Mutating an antibody against a Vagococcus thioredoxin-like protein

The target was a thioredoxin-like fold domain-containing protein from Vagococcus.

Target sequence: MNMGMTEVDTTKVDNNLGIIYGSDSAPVTIIEYINLRCPYCKQWWDERSPLIDKYVAEGKVKQVIKLFDKEKESLQRGNVMHQYVPNNMTAKEAIAKIYDTQDQWGDLSLDGVAEFAVNKLGLDRQPETESMTKKIAEECKENGVFFIPTMVINDHVFDQKISDEDLVSLLEKK

Starting antibody Fv, with heavy and light chains each numbered sequentially: VH: QITLKESGPTLVKPTQTLTLTCTVSGFSLTDYSVHWIRQPPGKALEWLGVISKHGDKYYNAAFMSRLTITKDNSKNQVVLTMNNMDPVDTATYYCARANGGRRGFKYWGQGTLVTVSS VL: DIQMTQSPSSLSASVGDRVTITCKASQDIDVLLAWYQQKPGKAPKLLIYDASKRATGVPDRFSGSGYGTDFTFTISSLQPEDIATYFCQQNYYHPYTFGQGTKLEIK

Modelled complex:
């Protein structure tokens, strides 16, 4: 259900805030607002990462992953995991581990999630990530992004239910 | 100055089709969605539907079978069409817009009262 | 559809009084709730969005709070010009739905 997406102000999306893959010279930028505890964000990741990774590797797409800290109690566990994602080229490997084990840590206490990240996933807390996730949350307050996952390409806003045909069309626009 | 203004008939007979036009100024329909909302006399507001900046349409299921929203970006016009009008459809009809990224309807037309009677 | 229930349906108060109106959603809507003022024959005026944020130009005597299902709208010191009907609106799911309104009068 595409509830608040018609009201998102895409002019207030910072293409350089988040974890970045691909070239600034790419003709298309995709912005992905996700939370690592959200099952629909995991669905988007699992189903569409191979397609997006292909376009990124071909130099056609710049990908900006925005880890969006949410206030909802269940999603706060994802907020903890966000602090264990490095802001570098190893980010996708960390995110994949976190999503692949979501059903093991997704209902733990906040301290239990942090322990799981370190002891089971071998991840380190990332001191720079707190500043980044705070800026992303502030951006969402200003541009109206609320639901997750939310993706933005130019002035188009959509969620995980987008068809493959429509997604390819957006990724290939010049 | 952002404005929206509803125009169309004020009296419609039962079973007839209502067509209302929302004319906008101070912003482009390619940048903002426009919503239709009505208020029966003395009653709560009812959201009818929205047309997005890209022309995507979302309707309240209660009206979906007889409701159409269209637009012409070049004419700054959004058109509401509602078939098979009934006296219970008597209401003030508004078009409205949010304030870009800030939820809630900041900008409203003045409204037009449409009376449905025989 | 998400049902919005306001309380009270009408209210009479004196100038300078603190006025409180509540709105309850039939399911969790996080903070996605707006408050409007409507005077007879006029379009609604947006006062509060996202439960607690004042719209531009709205006096600071108007405030809102709440999260989830229970929301409160407050006028800290009632003024004569505040005579109106006040109502909430959720914008969490389509169709957007409105409370039935609270008619505020000055005694």
């Amino acid at each position: 259900m595409n509830m608040g997406m018609t009201e998102v102000d895409t002019t207030k999306v910072d293409n350089n805030l988040g974890i970045i893959y691909g070239s600034d010279s790419a003709p298309v930028t995709i912005i992905e607002y996700i939370n690592l505890r959200c099952p629909y964000c995991k669905q988007w990741w699992d189903e569409r990462s191979p397609l997006i990774d292909k376009y990124v590797a071909e130099g056609k797409v710049k990908q900006v992953i925005k880890l969006f800290d949410k206030e909802k109690e269940s999603l706060q566990r994802g907020n903890v995991m966000h602090q264990y994602v490095p802001n570098n080229m190893t980010a996708k490997e960390a995110i994949a581990k976190i999503y692949d084990t979501q059903d093991q840590w997704g209902d733990l206490s906040l301290d239990g999630v942090a322990e799981f990240a370190v002891n089971k996933l071998g991840l380190d807390r990332q001191p720079e990530t707190e500043s980044m996730t705070k800026k992303i949350a502030e951006e969402c307050k200003e541009n109206g992004v609320f639901f997750i996952p939310t993706m933005v390409i130019n002035d188009h806003v959509f969620d995980q239910k987008i068809s493959d045909e429509d997604l390819v069309s957006l990724l290939e626009k010049k | 100055q952002i404005t929206l203004k509803e125009s169309g008939p004020t009296l419609v007979k039962p079973t007839q089709t209502l067509t209302l036009t929302c004319t906008v100024s101070g912003f482009s329909l390619t940048d903002y969605s426009v919503h239709w909302i009505r208020q029966p006399p003395g009653k709560a507001l009812e959201w009818l539907g929205v047309i997005s900046k890209h022309g995507d349409k979302y309707y309240n299921a209660a009206f979906m079978s007889r409701l159409t929203i269209t637009k012409d970006n070049s004419k700054n016009q959004v058109v509401l069409t509602m078939n098979n009008m009934d006296p219970v459809d008597t209401a003030t009809y508004y078009c409205a817009r949010a304030n870009g990224g800030r939820r809630g309807f900041k900008y409203w037309g003045q409204g037009t009262l449409v009376t449905v009677s025989s | 559809d998400i049902q919005m229930t306001q309380s009270p349906s009408s209210l009479s108060a004196s100038v300078g009084d603190r006025v409180t109106i509540t709105c309850k959603a039939s399911q969790d809507i996080d903070v996605l709730l707006a408050w409007y003022q409507q005077k007879p024959g006029k379009a609604p005026k947006l006062l509060i969005y996202d439960a607690s944020k004042r719209a531009t130009g709205v006096p600071d005597r108007f405030s809102g709070s709440g999260y989830g299902t229970d929301f409160t709208f407050t006028i800290s010191s009632l003024q004569p010009e505040d005579i109106a009907t006040y109502f909430c609106q959720q914008n969490y799911y389509h169709p957007y739905t409105f409370g039935q309104g609270t008619k505020l009068e000055i005694k």

Every structure and effect described here came from computational prediction, without experimental confirmation.

The first mutant combined light p.Tyr92Leu and p.Tyr93Phe, and its predicted interface was less stable than that of the starting design. These CDR-L3 tyrosines had rested against target Phe147 and Met3, respectively. One mutation removed an aromatic ring and the other a hydroxyl, but the mutant could not be placed reliably on the target, so neither could be singled out. The starting sequence remained the working design.

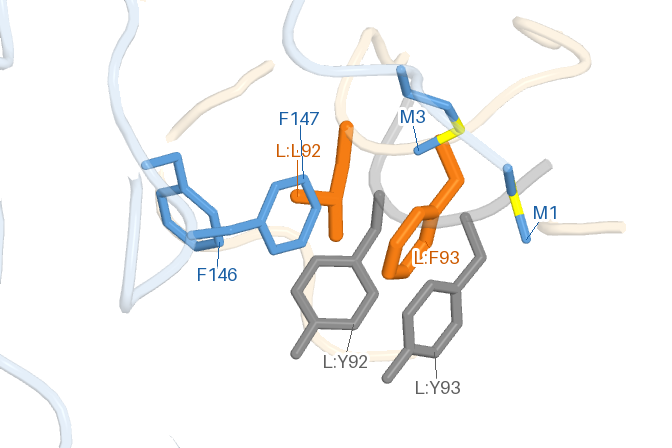
Light p.Tyr92Leu and p.Tyr93Phe near target Met3, Phe146 and Phe147, with old side chains gray, new ones orange and target residues blue. Only one of the repeated predictions is pictured each time, with dashes for its possible hydrogen bonds; the description keeps to bonds found in a majority of the models.

Carrying heavy p.Lys53Tyr and light p.Tyr92Phe, the modelled complex appeared far less stable than the working design. Heavy Lys53, in CDR-H2, had lain against target Asp155 and hydrogen-bonded to its backbone. A neutral ring may have suited that acidic neighbor poorly, although light position 92 also lost its hydroxyl and no dependable structure emerged.

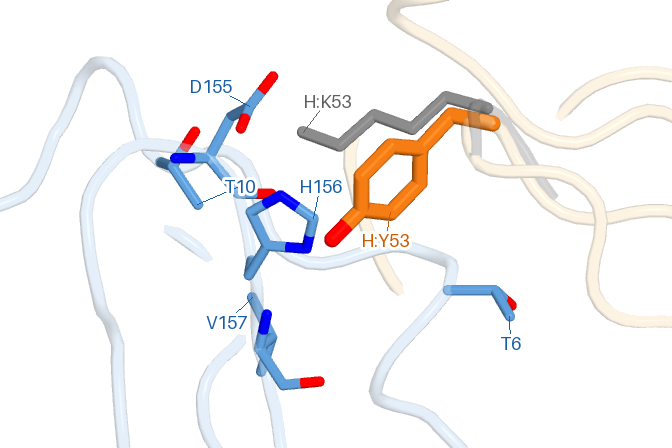
Heavy p.Lys53Tyr, overlaid on the working design's pose, near target Asp155 and His156.

In this binder, heavy p.Ala98Leu reduced predicted binding. The small CDR-H3 alanine had sat against target Glu7. Perhaps the loop, as it then stood, could not accommodate a larger side chain, but the mutant's binding geometry was too uncertain to tell.

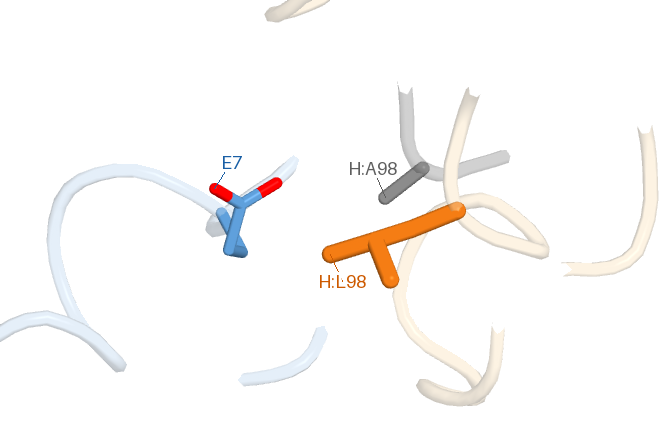
Heavy p.Ala98Leu beside target Glu7.

For the light p.Asp30Ile mutant, computed affinity fell far below that of the working design. The CDR-L1 aspartate had touched target Phe146, seemingly a natural partner for isoleucine, yet no convincing complex was obtained. This suggested that the position needed polarity or negative charge despite its aromatic neighbor.

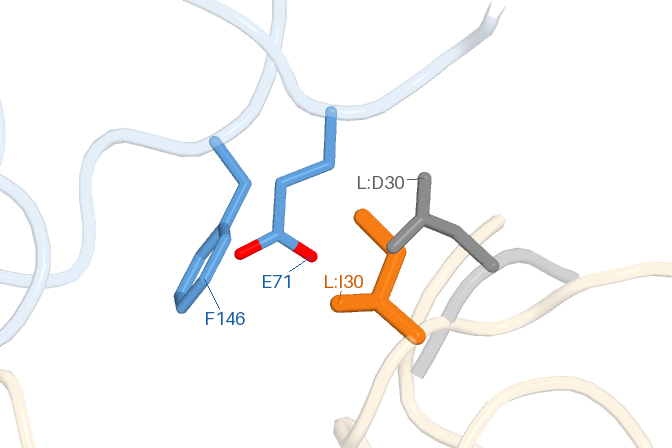
Light p.Asp30Ile near target Glu71 and Phe146.

Together, heavy p.Gly100Asn and light p.Tyr92Ile were predicted to leave binding about unchanged. Heavy Gly100 had only grazed the target, whereas asparagine leaned on target Asp9. Light Ile92 reached target Phe146 as well as Phe147, but light Leu32 lost touch with the latter. Heavy Arg103 moved its hydrogen bond from the backbone of target Gly144 to that of Gly4. Gains and losses apparently balanced, and neither mutation was kept.

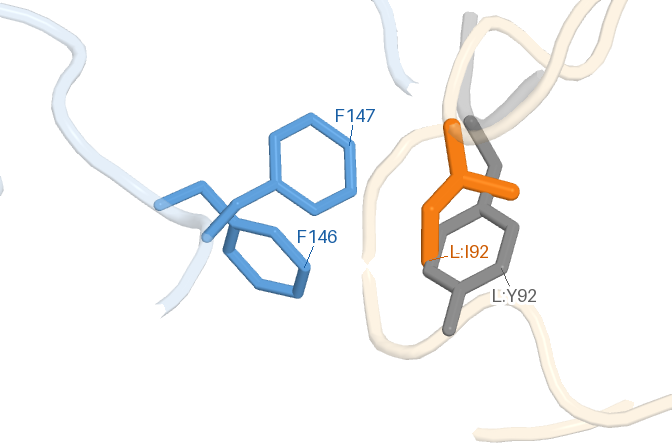
Light p.Tyr92Ile beside target Phe146 and Phe147.

After heavy p.Ser33Asp and p.Gly100Ala with light p.Asp30Ala and p.Tyr93Phe, the predicted interface was far less stable. Heavy Ser33, in CDR-H1, had hydrogen-bonded to the backbone of target Thr6. Placing an acid near target Glu7 may have been costly, as may removing one from light position 30. With four mutations and no trustworthy structure, both remained conjectures.

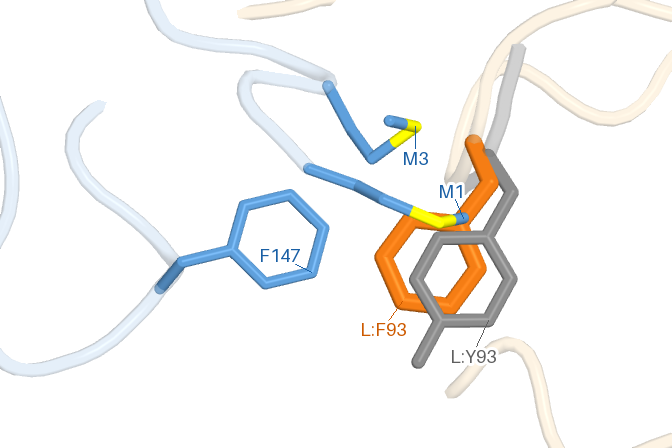
Light p.Tyr93Phe, overlaid on the working design's pose, near target Met1, Met3 and Phe147.

With heavy p.Ala98Leu and p.Gly100Pro, the modelled complex appeared more stable than the working design. Leucine maintained the contact with target Glu7, and proline settled against target Asp9. This came despite the loss of heavy Gly101's backbone hydrogen bond with target Gly144 and heavy Arg102's salt bridge with target Glu142. Since leucine alone had been unfavorable, proline may have restricted CDR-H3 to a shape that accommodated it, though proline was never tried alone. Both mutations entered the working design.

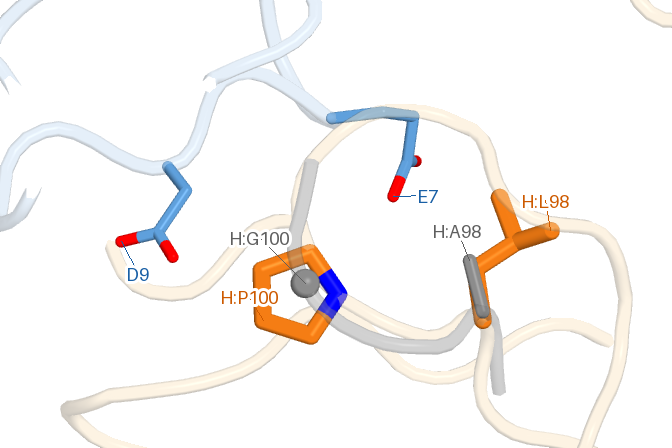
Heavy p.Gly100Pro and p.Ala98Leu beside target Glu7 and Asp9.

Combining heavy p.Leu98Ile, p.Asn99Trp and p.Pro100Gly with light p.Ile29Val sharply reduced predicted binding. Heavy Leu98 and Pro100 had met target Glu7 and Asp9, while the other two positions had made no lasting target contact. The mutant's placement was unresolved. Restoring a flexible glycine beside a bulky tryptophan could have disturbed the loop, but no single cause was isolated.

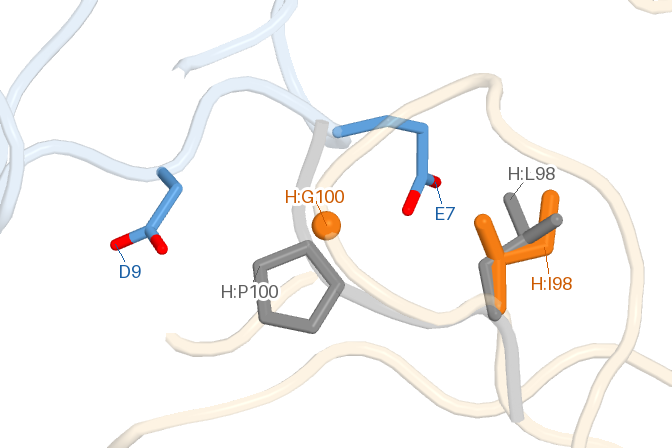
Heavy p.Pro100Gly and p.Leu98Ile, overlaid on the working design's pose, near target Glu7 and Asp9.

For the mutant with heavy p.Lys53His, p.Pro100Ser and p.Gly101Gln plus light p.Tyr93Ser, expected affinity fell. In the working design, heavy Lys53 and Pro100 touched target Asp155 and Asp9, and light Tyr93 lay against target Met1 and Asn2. Heavy Gly101 shared a backbone hydrogen bond with target Glu7. Proline and glycine have unusual backbone preferences, so replacing both may have reshaped CDR-H3, although the new contacts could not be established.

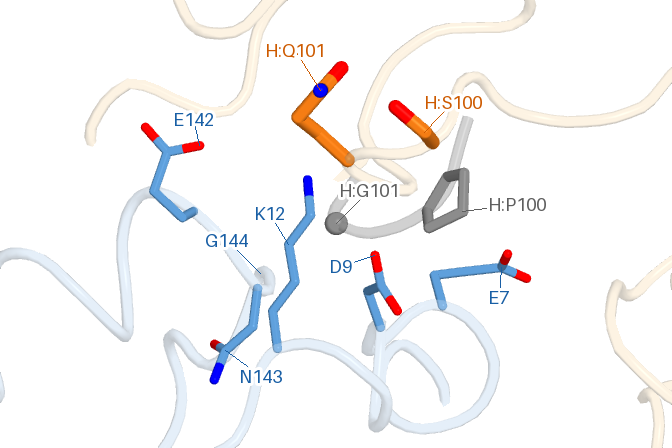
Heavy p.Gly101Gln and p.Pro100Ser, overlaid on the working design's pose, near target Glu7, Asp9 and Gly144.

On its own, light p.His94Tyr was predicted to strengthen binding. The CDR-L3 tyrosine preserved histidine's contact with target Met3 and added a hydrogen bond to target Thr6, plausibly through its longer reach. Light Asn91 also gained a hydrogen bond to target Glu7 and heavy Arg102 met target Phe146, while heavy Tyr58 left target Met3. The mutation was carried forward.

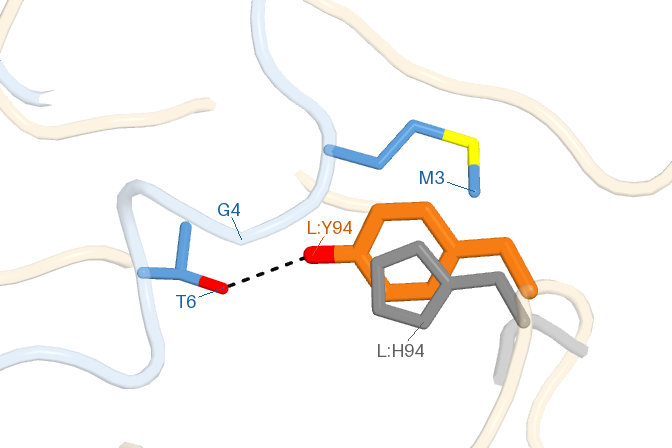
Light p.His94Tyr near target Met3, Gly4 and Thr6.

After heavy p.Arg103Lys with light p.Asp30Glu, p.Leu32Pro and p.Tyr93Met, the predicted interface was far more stable. Heavy Arg103 had by then formed a salt bridge with target Glu142; lysine instead lay against that residue and hydrogen-bonded to the backbone of target Lys141. Light Glu30 and Pro32 both stayed on target Phe146, and the longer acid added a salt bridge to target Lys70. Light Met93 touched target Phe147 as well as Met3.

The antibody also shifted on the target. Heavy Ser33 and His35 gained hydrogen bonds to target Glu7 as heavy Arg102 and light Asn91 lost theirs, and heavy Ser52 met target Thr6. No one mutation could be credited, and all four joined the working design.

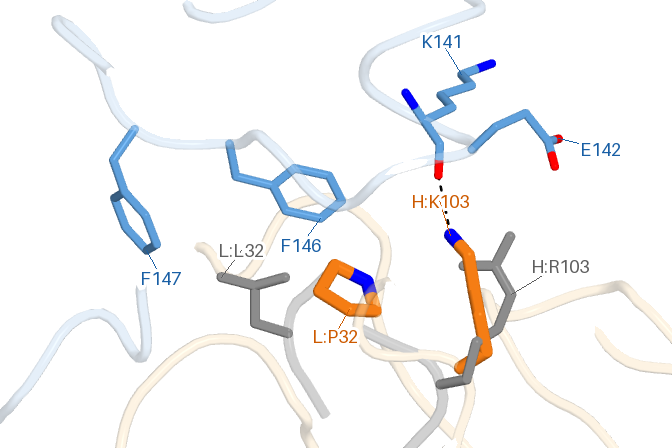
Heavy p.Arg103Lys and light p.Leu32Pro near target Lys141, Glu142, Phe146 and Phe147.

Carrying light p.Glu30Asp and p.Tyr94Phe, the modelled complex appeared less stable than the working design. The shorter acid still touched target Phe146 but lost the salt bridge to target Lys70. Phenylalanine preserved the ring's packing and the backbone hydrogen bond with target Asn2, but lacked the hydroxyl that had bonded to target Glu7. Heavy His35 also lost its bond to that glutamate, while heavy Tyr58 gained contact with target Thr6. The missing polar contacts probably mattered, though their shares could not be separated.

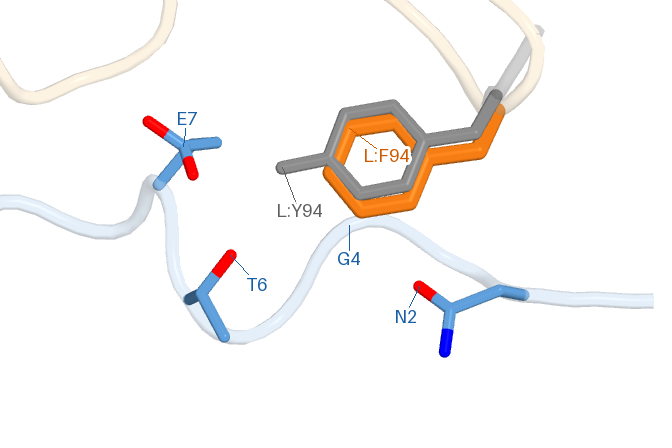
Light p.Tyr94Phe near target Asn2, Gly4, Thr6 and Glu7.

In this binder, heavy p.Arg102Ile greatly reduced predicted binding. The arginine had hydrogen-bonded to the backbones of target Met3, Gly4 and Gly144 and rested on target Phe146, tying two stretches of the target together. Isoleucine, shorter and without side-chain donors, merely brushed target Glu7. Heavy Lys103 changed partners, and heavy Ser33 lost its bond to target Glu7. Arginine's bridging role thus seemed central.

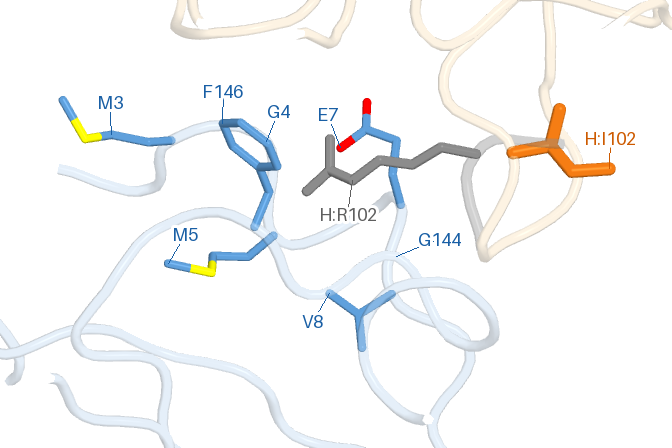
Heavy p.Arg102Ile among target Met3, Gly4, Glu7, Gly144 and Phe146.

For the mutant with heavy p.Lys103Tyr and light p.Tyr96Arg, computed affinity fell steeply. Heavy Tyr103 gave up lysine's hold on target Lys141 and Glu142 and found no consistent partner. Light Arg96, like the tyrosine before it, hardly reached the target. Heavy Arg102 also lost its hydrogen bonds to the target backbone, so either mutation may have acted partly by dislodging that residue.

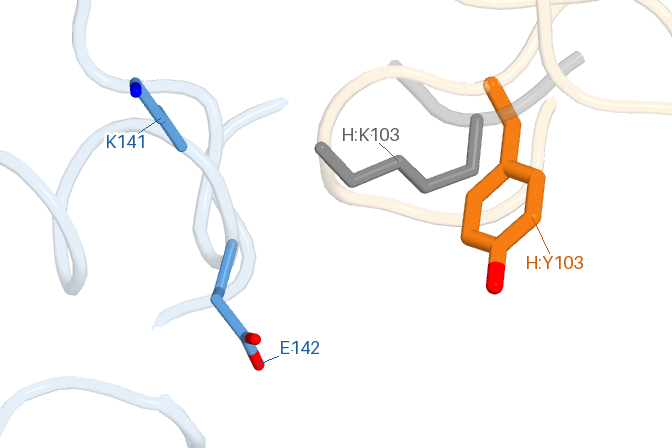
Heavy p.Lys103Tyr near target Lys141 and Glu142.

Heavy p.Pro100His was predicted to weaken binding. Histidine lay against target Asp9 just as proline had, so the contacts did not explain the difference. Proline's value may have come from constraining the loop, and it stayed in the working design.

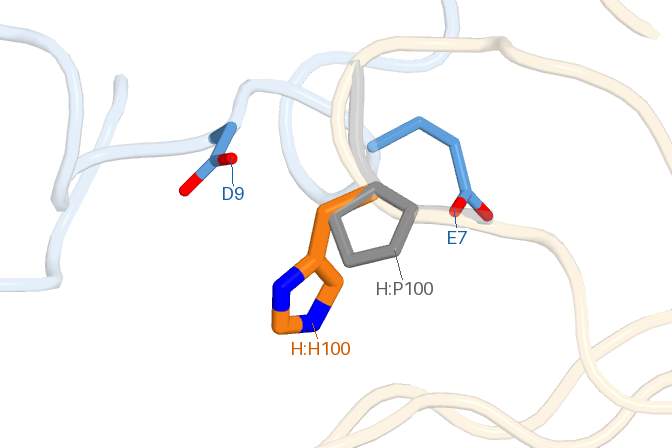
Heavy p.Pro100His beside target Glu7 and Asp9.

After light p.Met93Tyr, the predicted interface was about as stable as before. Tyrosine covered target Met3 and Phe147, as methionine had, and also reached target Met1. This reversal suggested that methionine had not been essential to the earlier four-mutation gain. The working design kept light Met93.

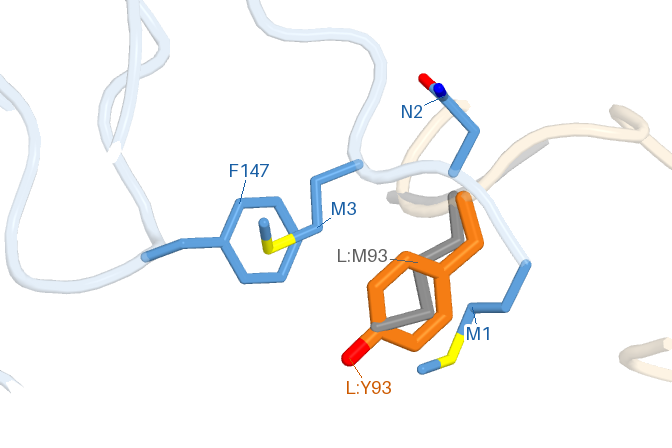
Light p.Met93Tyr near target Met1, Met3 and Phe147.

The best design overall carried heavy p.Ala98Leu, p.Gly100Pro and p.Arg103Lys with light p.Asp30Glu, p.Leu32Pro, p.Tyr93Met and p.His94Tyr. It was predicted to bind far better than the starting antibody, and its interface was modelled with confidence.

Final sequence: VH: QITLKESGPTLVKPTQTLTLTCTVSGFSLTDYSVHWIRQPPGKALEWLGVISKHGDKYYNAAFMSRLTITKDNSKNQVVLTMNNMDPVDTATYYCARLNPGRKGFKYWGQGTLVTVSS VL: DIQMTQSPSSLSASVGDRVTITCKASQDIEVPLAWYQQKPGKAPKLLIYDASKRATGVPDRFSGSGYGTDFTFTISSLQPEDIATYFCQQNYMYPYTFGQGTKLEIK

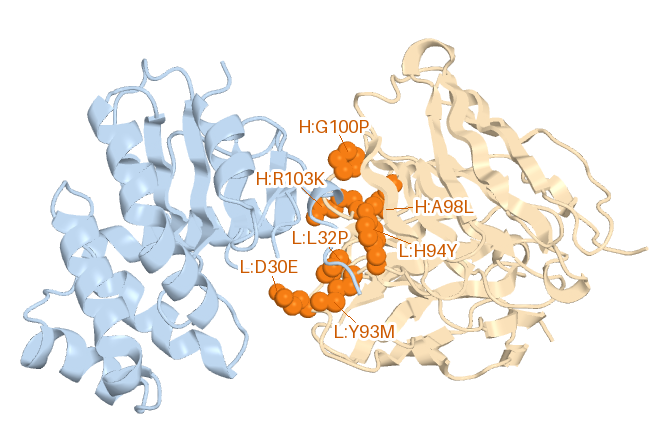
The whole final complex, with the target pale blue, the antibody pale orange and the mutated side chains as orange spheres.

The predictions favored a binder that held both the target's N-terminal segment and its stretch from Lys141 to Phe147. In the heavy chain, that meant Arg102 to bridge the two through their backbones, Lys103 beside target Glu142, and Leu98 accompanied by Pro100. Target Glu7 was best served by hydrogen-bond donors: heavy Ser33 and His35, the backbone of heavy Gly101, and the hydroxyl of light Tyr94. Heavy Lys53 and His54 covered target Asp155, though neither was tested alone.

In the light chain, the predictions favored an acid at position 30 long enough to reach target Lys70, with Val31, Pro32 and Tyr92 offering nonpolar surface to target Phe146. Light position 93 accepted methionine or tyrosine against target Met3 and Phe147. The results argued against isoleucine at heavy 102 or light 30, against replacing heavy Pro100 once Leu98 was present, and against combinations that stripped polar contacts from the interface, even where the packing survived.